Substitutions in a nanobody directed at Helicobacter pylori beta-lactamase

The nanobody covered a largely helical surface of Helicobacter pylori beta-lactamase, where nonpolar and aromatic side chains lay among charged and amide groups. No experimental measurements were involved: all structures and binding effects were computational predictions.

Target sequence: MAEPTPEELVLLGIKSYEKQDFSKAKGYFEKACDLNNGGGCSNLGVLYQNGEGVEKNLIKAAYLYSRACELKGSDGCGALGVLYYNGDGVKQDSKKAVALFEKACKLGYKKACEMLKELR

Starting nanobody: QVQLVESGGGVVQPGRSLRLSCAASGFTFSSSDMGWYRQAPGKQRELVAYISDDGSKTRYADSVKGRFTISRDNSKNTMYLQMNSLKPEDTAVYYCARLFGYFGLRIYWGQGTQVTVSS

This is the structural model for those sequences.
């Protein structure tokens, strides 16, 4: 059988996550992130942020969101922005948070654009 | 400024119900995903329930599925948590939270309201 594409892996991961099968979700998101899929990295970051199927680890979540953002994943940029806004797993830094929301907004993540309106 | 004010907590016997409310202000409630977190003594804060901005999508922790119902009234800037069939393990401080995105990345949370389930 042909191997799933990174995009299919993310979809399989999301389906597993919605069924609360976090072990399967983690496996699918890891494979997608290893294949440089930004959505895979950001969704894996969510598992670490929430401690779902893994021990909660905000430092690792921040790393994964940063990697997703470098891969032009707008949701990863926005998520990292929230971590900097709150100082979760990183040293709080409102200037970095705003810059990350700006990047996410320009990449098409409308919720980040909404966040900017509140911060400005 | 942003305010999230929880109410409705209290002490109840096992098997009883409580309804928590969260009054929100200082942000656009109707365009915000929301949720309830809880923190038991000595444990990490955990997401209990999620609700999307328009209320069309909900998600629950396994430990509360079938017993708790999240809802919202955007006209009143208020979110609710109906907690039925309460158990001692539901004892925690419950926090209203504004969330970023479907998977519940927390932006703010309130001061919390204590729920204690004991005989």
């Amino acid at each position: 059988m042909a191997e799933p594409t990174p995009e299919e892996l993310v979809l399989l991961g999301i389906k597993s996550y919605e069924k609360q099968d976090f072990s399967k979700a983690k496996g699918y998101f890891e494979k997608a992130c290893d294949l440089n899929n930004g959505g895979g990295c950001s969704n894996l970051g969510v598992l670490y942020q929430n401690g779902e199927g893994v021990e909660k680890n905000l430092i690792k979540a921040a790393y994964l969101y940063s990697r997703a953002c470098e891969l032009k994943g707008s949701d990863g940029c926005g998520a990292l922005g929230v971590l900097y806004y709150n100082g979760d797993g990183v040293k709080q830094d409102s200037k970095k948070a705003v810059a990350l929301f700006e990047k996410a907004c320009k990449l098409g993540y409308k919720k980040a654009c909404e966040m900017l309106k509140e911060l400005r | 400024q942003v305010q999230l004010v929880e109410s409705g907590g209290g002490v109840v016997q096992p098997g009883r119900s409580l309804r928590l409310s969260c009054a929100a202000s200082g942000f656009t409630f109707s365009s915000s995903d929301m949720g309830w977190y809880r923190q038991a003594p000595g444990k990490q804060r955990e997401l209990v329930a999620y609700i999307s901005d328009d209320g069309s999508k909900t998600r629950y922790a396994d430990s509360v599925k079938g017993r708790f119902t999240i809802s919202r009234d955007n006209s009143k800037n208020t979110m609710y948590l109906q907690m039925n069939s309460l158990k001692p393990e539901d004892t925690a401080v419950y926090y209203c939270a504004r969330l970023f995105g479907y998977f519940g990345l927390r932006i703010y949370w309130g001061q919390g309201t204590q729920v204690t389930v004991s005989s």

Numbering is sequential along each chain, and residues are the binder's unless labelled as the target's. Each round altered the template, the best design up to that point.

1. According to the structural model, R98->H with G101->R greatly decreased binding. In CDR3, R98 had formed a salt bridge with target E118, and G101 had grazed target Y109 and K111. The variant could not be placed reliably. Losing the bridge or bringing arginine near a lysine may have been responsible. The starting design remained the template.

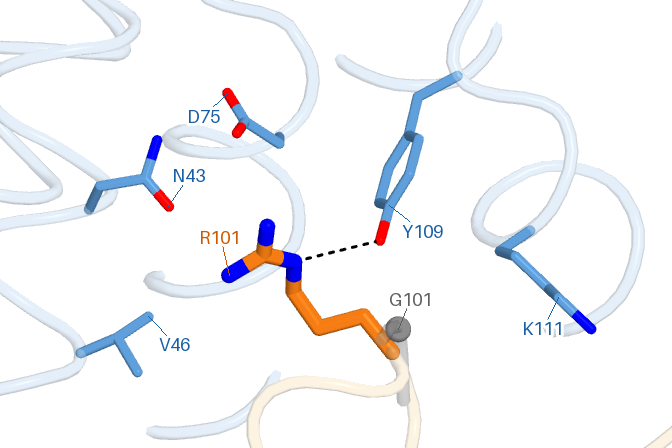
G101->R near target Y109 and K111, with the old residue gray, the new one orange and target residues blue. In every panel, a dashed line is a polar contact in that particular model; the text follows the consensus of the predictions, so the two can differ.

2. The variant with S56->D, G101->E, L105->G and R106->L was predicted to be strongly impaired and was dropped. S56 had lacked a steady partner, but L105 had rested against target Q49, A79 and V82, and R106 had paired with target D88. No dependable pose emerged, possibly because glycine removed the nonpolar packing at position 105.

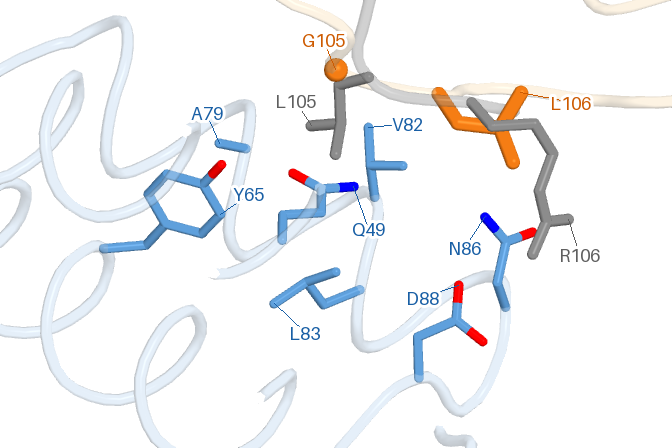
L105->G and R106->L with target Q49, A79, V82, N86 and D88.

3. When S56->D, Y102->F, R106->L and I107->G were introduced, predicted affinity fell sharply, and the template stood. The pose became uncertain. Phenylalanine lacked the hydroxyl for Y102's hydrogen bond to target E18, and glycine could not reproduce I107's packing against target V82, Y85 and M115, though neither effect was isolated.

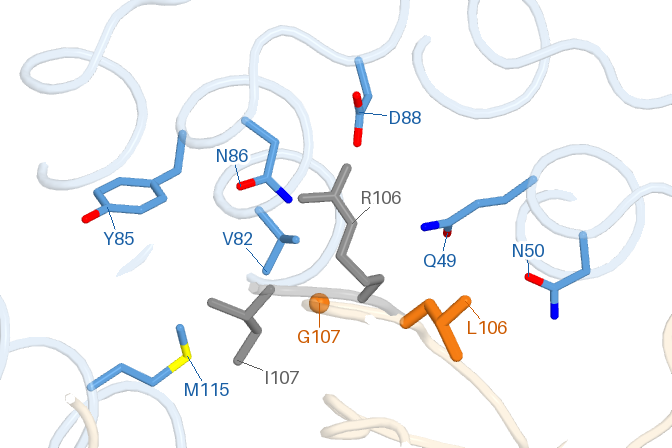
R106->L and I107->G with target V82, Y85, N86, D88 and M115.

4. The binder with F100->V was predicted to underperform the template by a wide margin and was set aside. The phenylalanine ring had contacted target G78, V82, Y109, K111 and A112, whereas the variant had no well-defined position. With the rest of this sequence unchanged, the smaller valine apparently could not replace that broad contact.

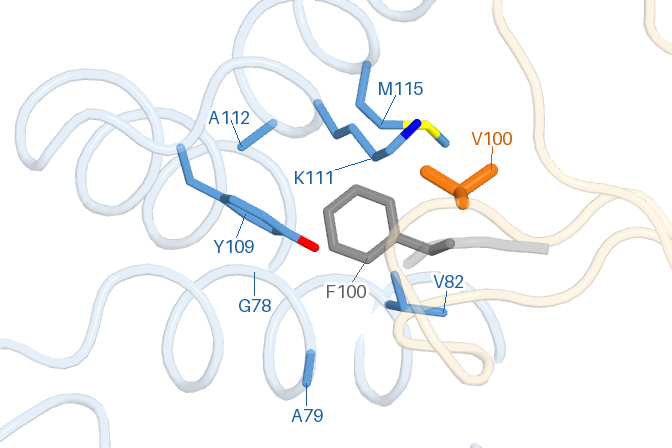
F100->V, overlaid on the earlier pose, with target G78, V82, Y109, K111 and A112.

5. The computed verdict on D33->F, F100->T, Y102->I and I107->F was greatly reduced binding, so none was kept. The set removed the salt bridge from CDR1 residue D33 to target K111 and reshaped three packing side chains in CDR3. Their separate effects were unresolved, as was the new pose.

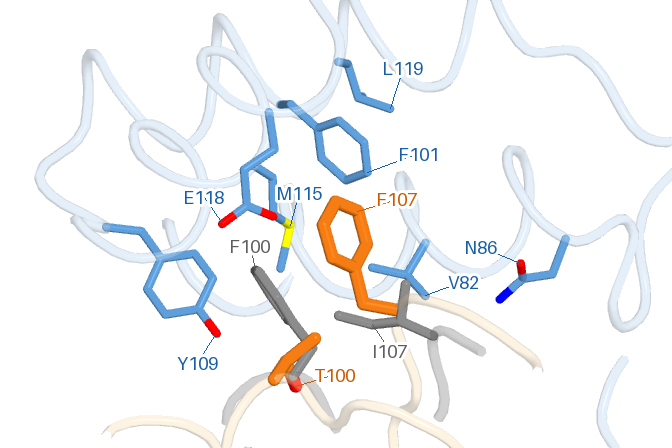
F100->T and I107->F with target V82, F101, Y109 and M115.

6. In the model, G104->I with Y108->R decreased binding, leaving the template unchanged. G104 had brushed target Q49, while Y108 had packed against and hydrogen-bonded to target Y85. The new contacts were uncertain, but added bulk in the loop or loss of the aromatic pairing could have contributed.

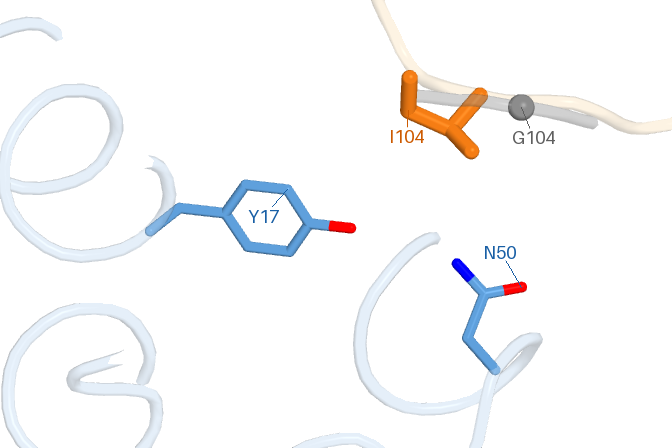
G104->I with target Y17 and N50.

7. The pair D33->E and L105->P was predicted to be beneficial and entered the template. E33 kept the salt bridge to target K111, and P105 kept the packing against target Q49, A79 and V82. Among other shifts, S31 gained a backbone hydrogen bond to target K111, and F103 lost contact with target V46. Glutamate's longer reach or proline's rigidity may have helped.

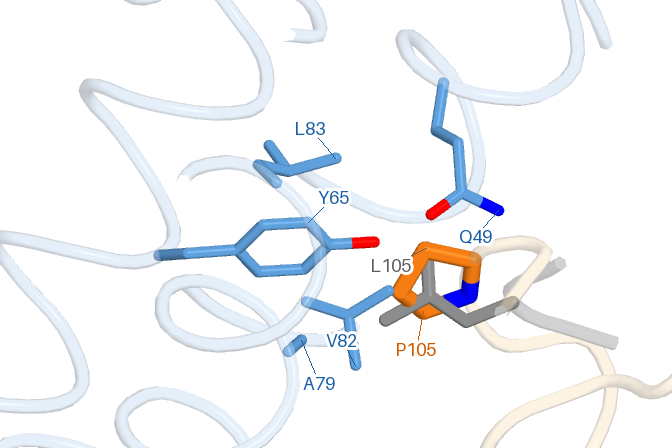
L105->P with target Q49, A79 and V82.

8. With S31->R, E33->I, R98->K and P105->L in the binder, predicted affinity fell, and the set was discarded. The nanobody adopted a different pose: R31 hydrogen-bonded to the backbone of target G51, I33 skimmed target Q49, K98 bonded to target Y17, and L105 lay against target N43 and D75. Losing the salt bridges to target K111 and E118 may have released the earlier orientation.

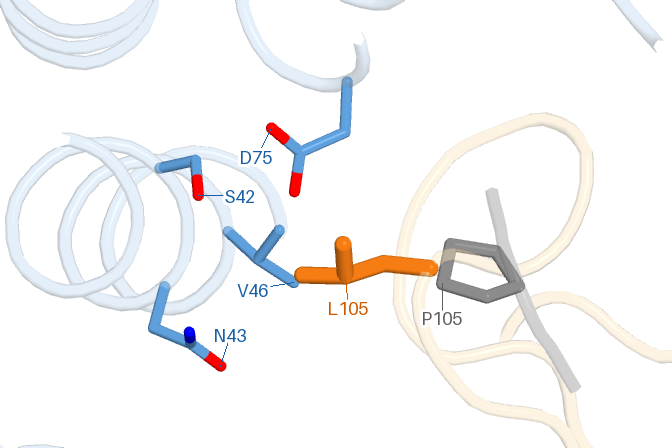
P105->L, with the old binder overlaid on the new pose, beside target N43 and D75.

9. The binder with P105->I fell short of the template in predicted binding, so proline stayed. Isoleucine still met target Q49, A79 and V82, and F103 gained packing against target N43 and V46. However, F103 lost its backbone hydrogen bond to target Q49, R59 left target Q20, and F100 left target A79. This suggested that proline helped by shaping the loop.

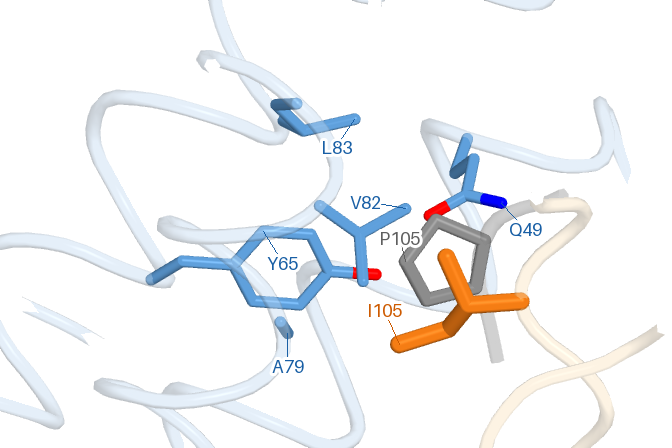
P105->I with target Q49, A79, V82 and L83.

10. The prediction for E33->Y, Y102->H, I107->W and Y108->M was much weaker binding, and the template was retained. The variant lacked a trustworthy pose. It had given up an acid facing target K111 and tyrosines contacting target Y17, E18 and Y85, while tryptophan may have crowded I107's site at target V82 and M115.

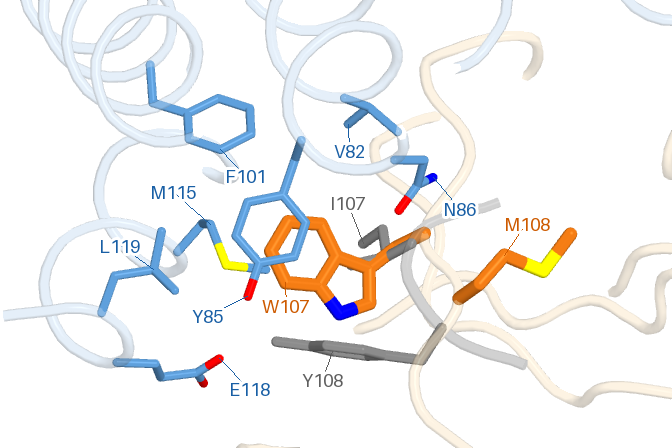
I107->W and Y108->M with target V82, Y85, F101 and M115.

11. According to the model, T28->I, R59->G, F103->Y and Y108->W sharply decreased binding; none was carried forward. T28 had been peripheral, but CDR2 residue R59 had lain against target Y17 and Q20 and paired with target E52. F103 and Y108 had contacted target Y17 and Y85, respectively. Removing the arginine side chain was one plausible cause, although no reliable pose supported a firmer reading.

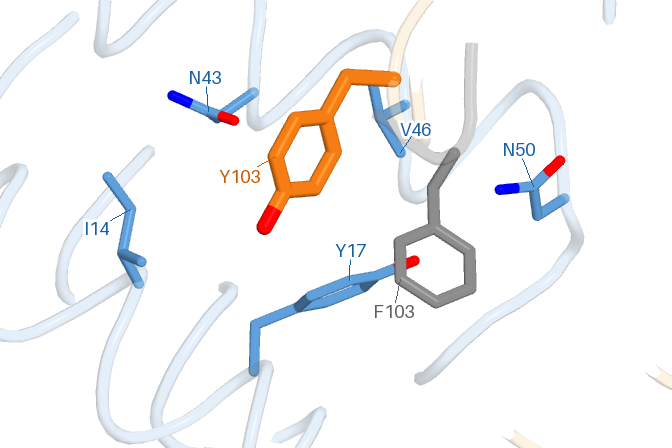
F103->Y, overlaid on the earlier pose, with target I14, Y17, V46 and N50.

12. The substitution F27->Q was predicted to be highly detrimental and was rejected. F27 had made only marginal contact with target E118, so the contacts did not explain the decline or the uncertain pose. The ring may instead have supported the fold of CDR1.

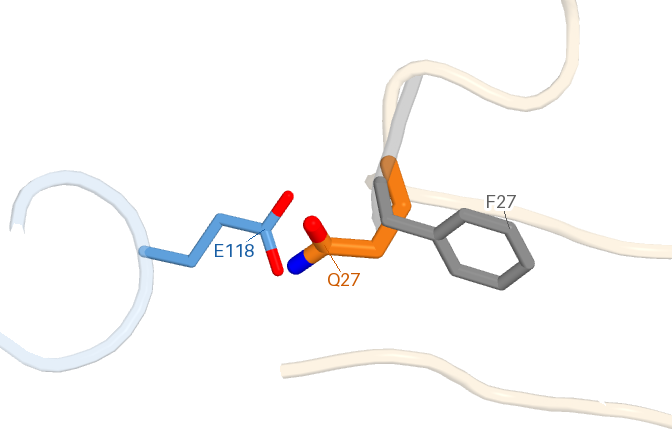
F27->Q, overlaid on the earlier pose, with target E118.

13. When R106->I was put into the binder, predicted affinity rose, and the variant became the template. Isoleucine gave up arginine's salt bridge to target D88 and side-chain contacts with target N86, but kept the backbone hydrogen bond to the latter. S31 gained a hydrogen bond to target E114. The charge was evidently dispensable, and a branched side chain may have steadied the backbone.

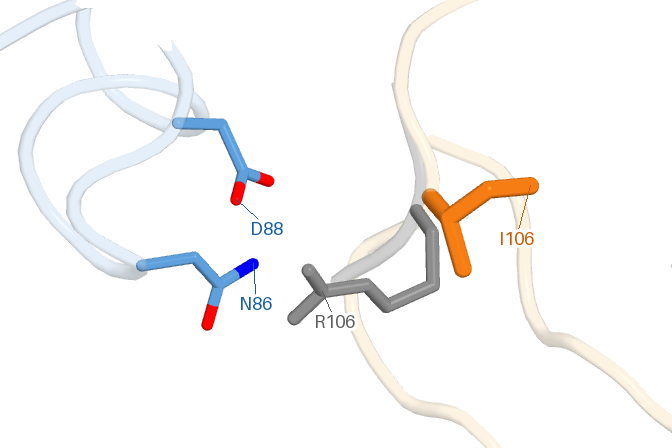
R106->I with target N86 and D88.

14. The binder with E33->W and Y108->W trailed the template badly in predicted binding and was dropped. E33 had paired with target K111, and Y108 had rested on target Y85. Neither tryptophan could be located with confidence; lost charge pairing and excess bulk were both possible causes.

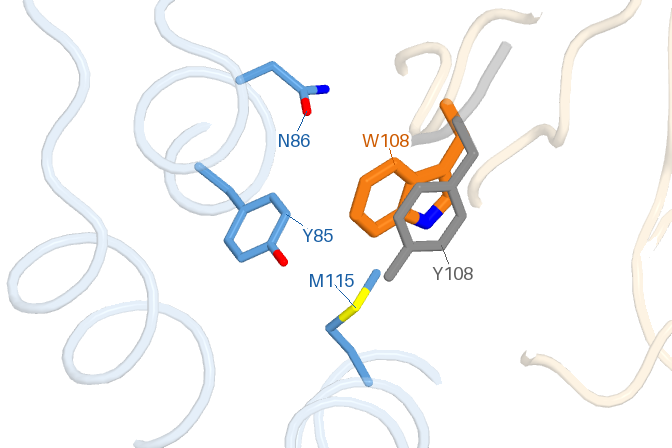
Y108->W with target Y85, N86 and M115.

15. The modelled verdict on I107->Q was greatly reduced binding, so isoleucine remained. I107 had packed against target V82 and M115 while its backbone bonded to target N86. The variant found no convincing pose, probably because a polar amide suited this hydrophobic patch poorly.

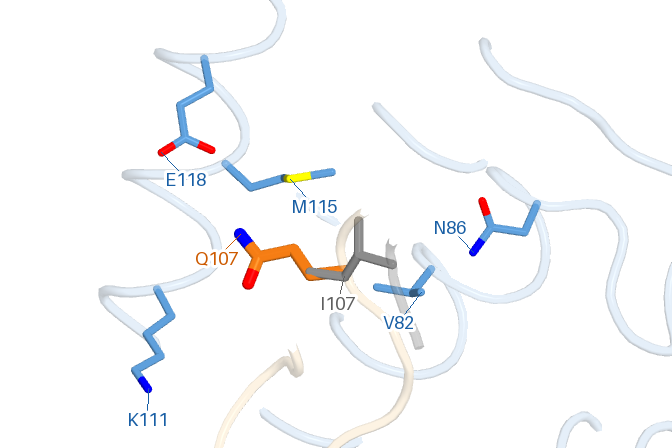
I107->Q with target V82, N86 and M115.

16. In the structural model, R59->I with P105->K decreased binding severely, and the template held. Whereas R59 had engaged target Y17, Q20 and E52, I59 scarcely reached target E18. K105 met target V46 and A79, losing proline's contacts with target Q49 and V82. Backbone hydrogen bonds to target Q49 and N86 disappeared as one to target N50 formed, suggesting that CDR3 had shifted.

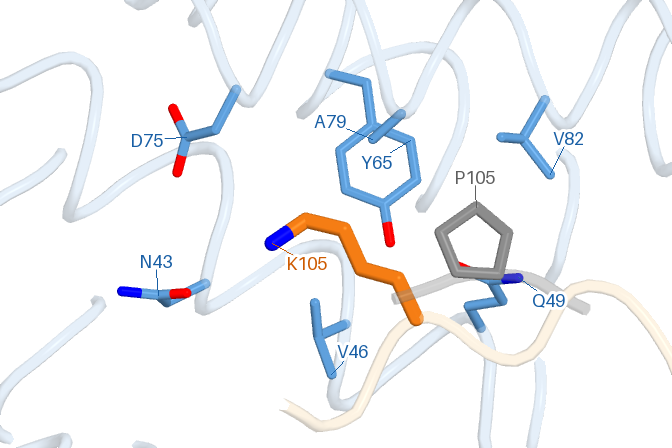
P105->K with target V46, Q49, A79 and V82.

17. The combination of D53->E, F100->V, Y102->T and I106->P was predicted to be beneficial and was adopted. E53 kept the salt bridge to target K111, and P106 the backbone hydrogen bond to target N86. V100 traded the ring's broad contact for packing against target V82 and M115, while T102 lost the bond to target E18. Framework residues R45 and K65 gained hydrogen bonds to target K56 and Q20, respectively, and I107 reached target Y85. Because F100->V alone had fared poorly in round 4, its effect appeared to depend on the surrounding sequence, perhaps on a proline-stiffened loop.

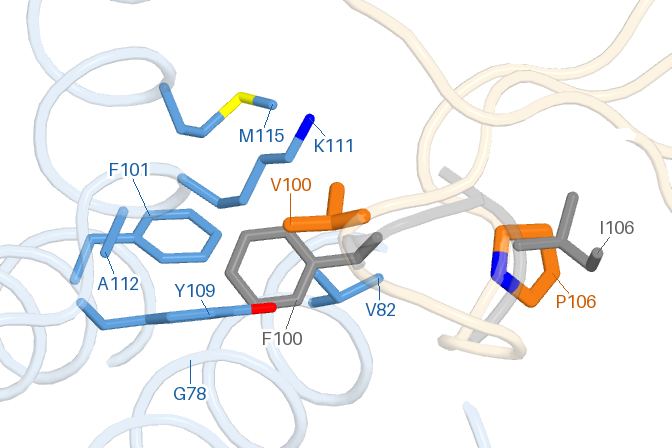
F100->V and I106->P with target V82, Y109, K111 and M115.

The design from round 17 was the best overall, with a confidently modelled interface and far better predicted binding than the start. It carried D33->E, D53->E, F100->V, Y102->T, L105->P and R106->P.

Final nanobody: QVQLVESGGGVVQPGRSLRLSCAASGFTFSSSEMGWYRQAPGKQRELVAYISEDGSKTRYADSVKGRFTISRDNSKNTMYLQMNSLKPEDTAVYYCARLVGTFGPPIYWGQGTQVTVSS

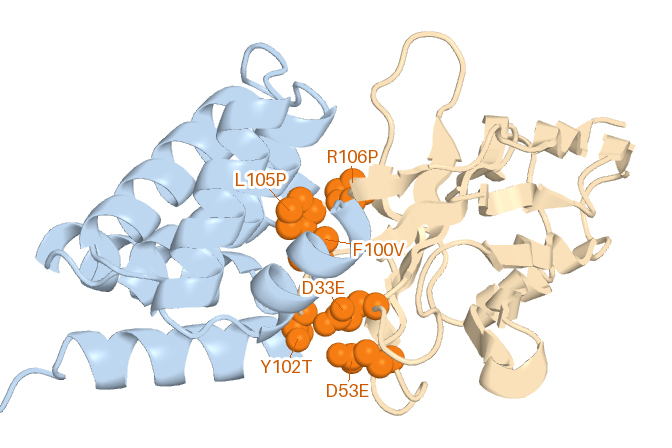
The final complex, with the target pale blue, the binder pale orange and side chains that differ from the start as orange spheres.

The predictions favored a nonpolar CDR3 lying over target A79, V82, Y85 and M115. This meant isoleucine at position 107, proline at 105 and a retained tyrosine at 108. Position 106 accepted isoleucine or proline with its backbone bond to target N86 intact, whereas valine replaced phenylalanine at 100 successfully only alongside other changes. Around this center, the favored designs kept acids at 33 and 53 for target K111, R98 for target E118, and R59 and F103 against target Y17, although these positions were varied only in combinations.

Single substitutions argued against a polar amide at 107, isoleucine in place of proline at 105, and glutamine in place of F27. With less certainty, the predictions also disfavored hydrophobic or aromatic residues at 33, glycine or lysine at 105, and the loss of R59, R98 or Y108.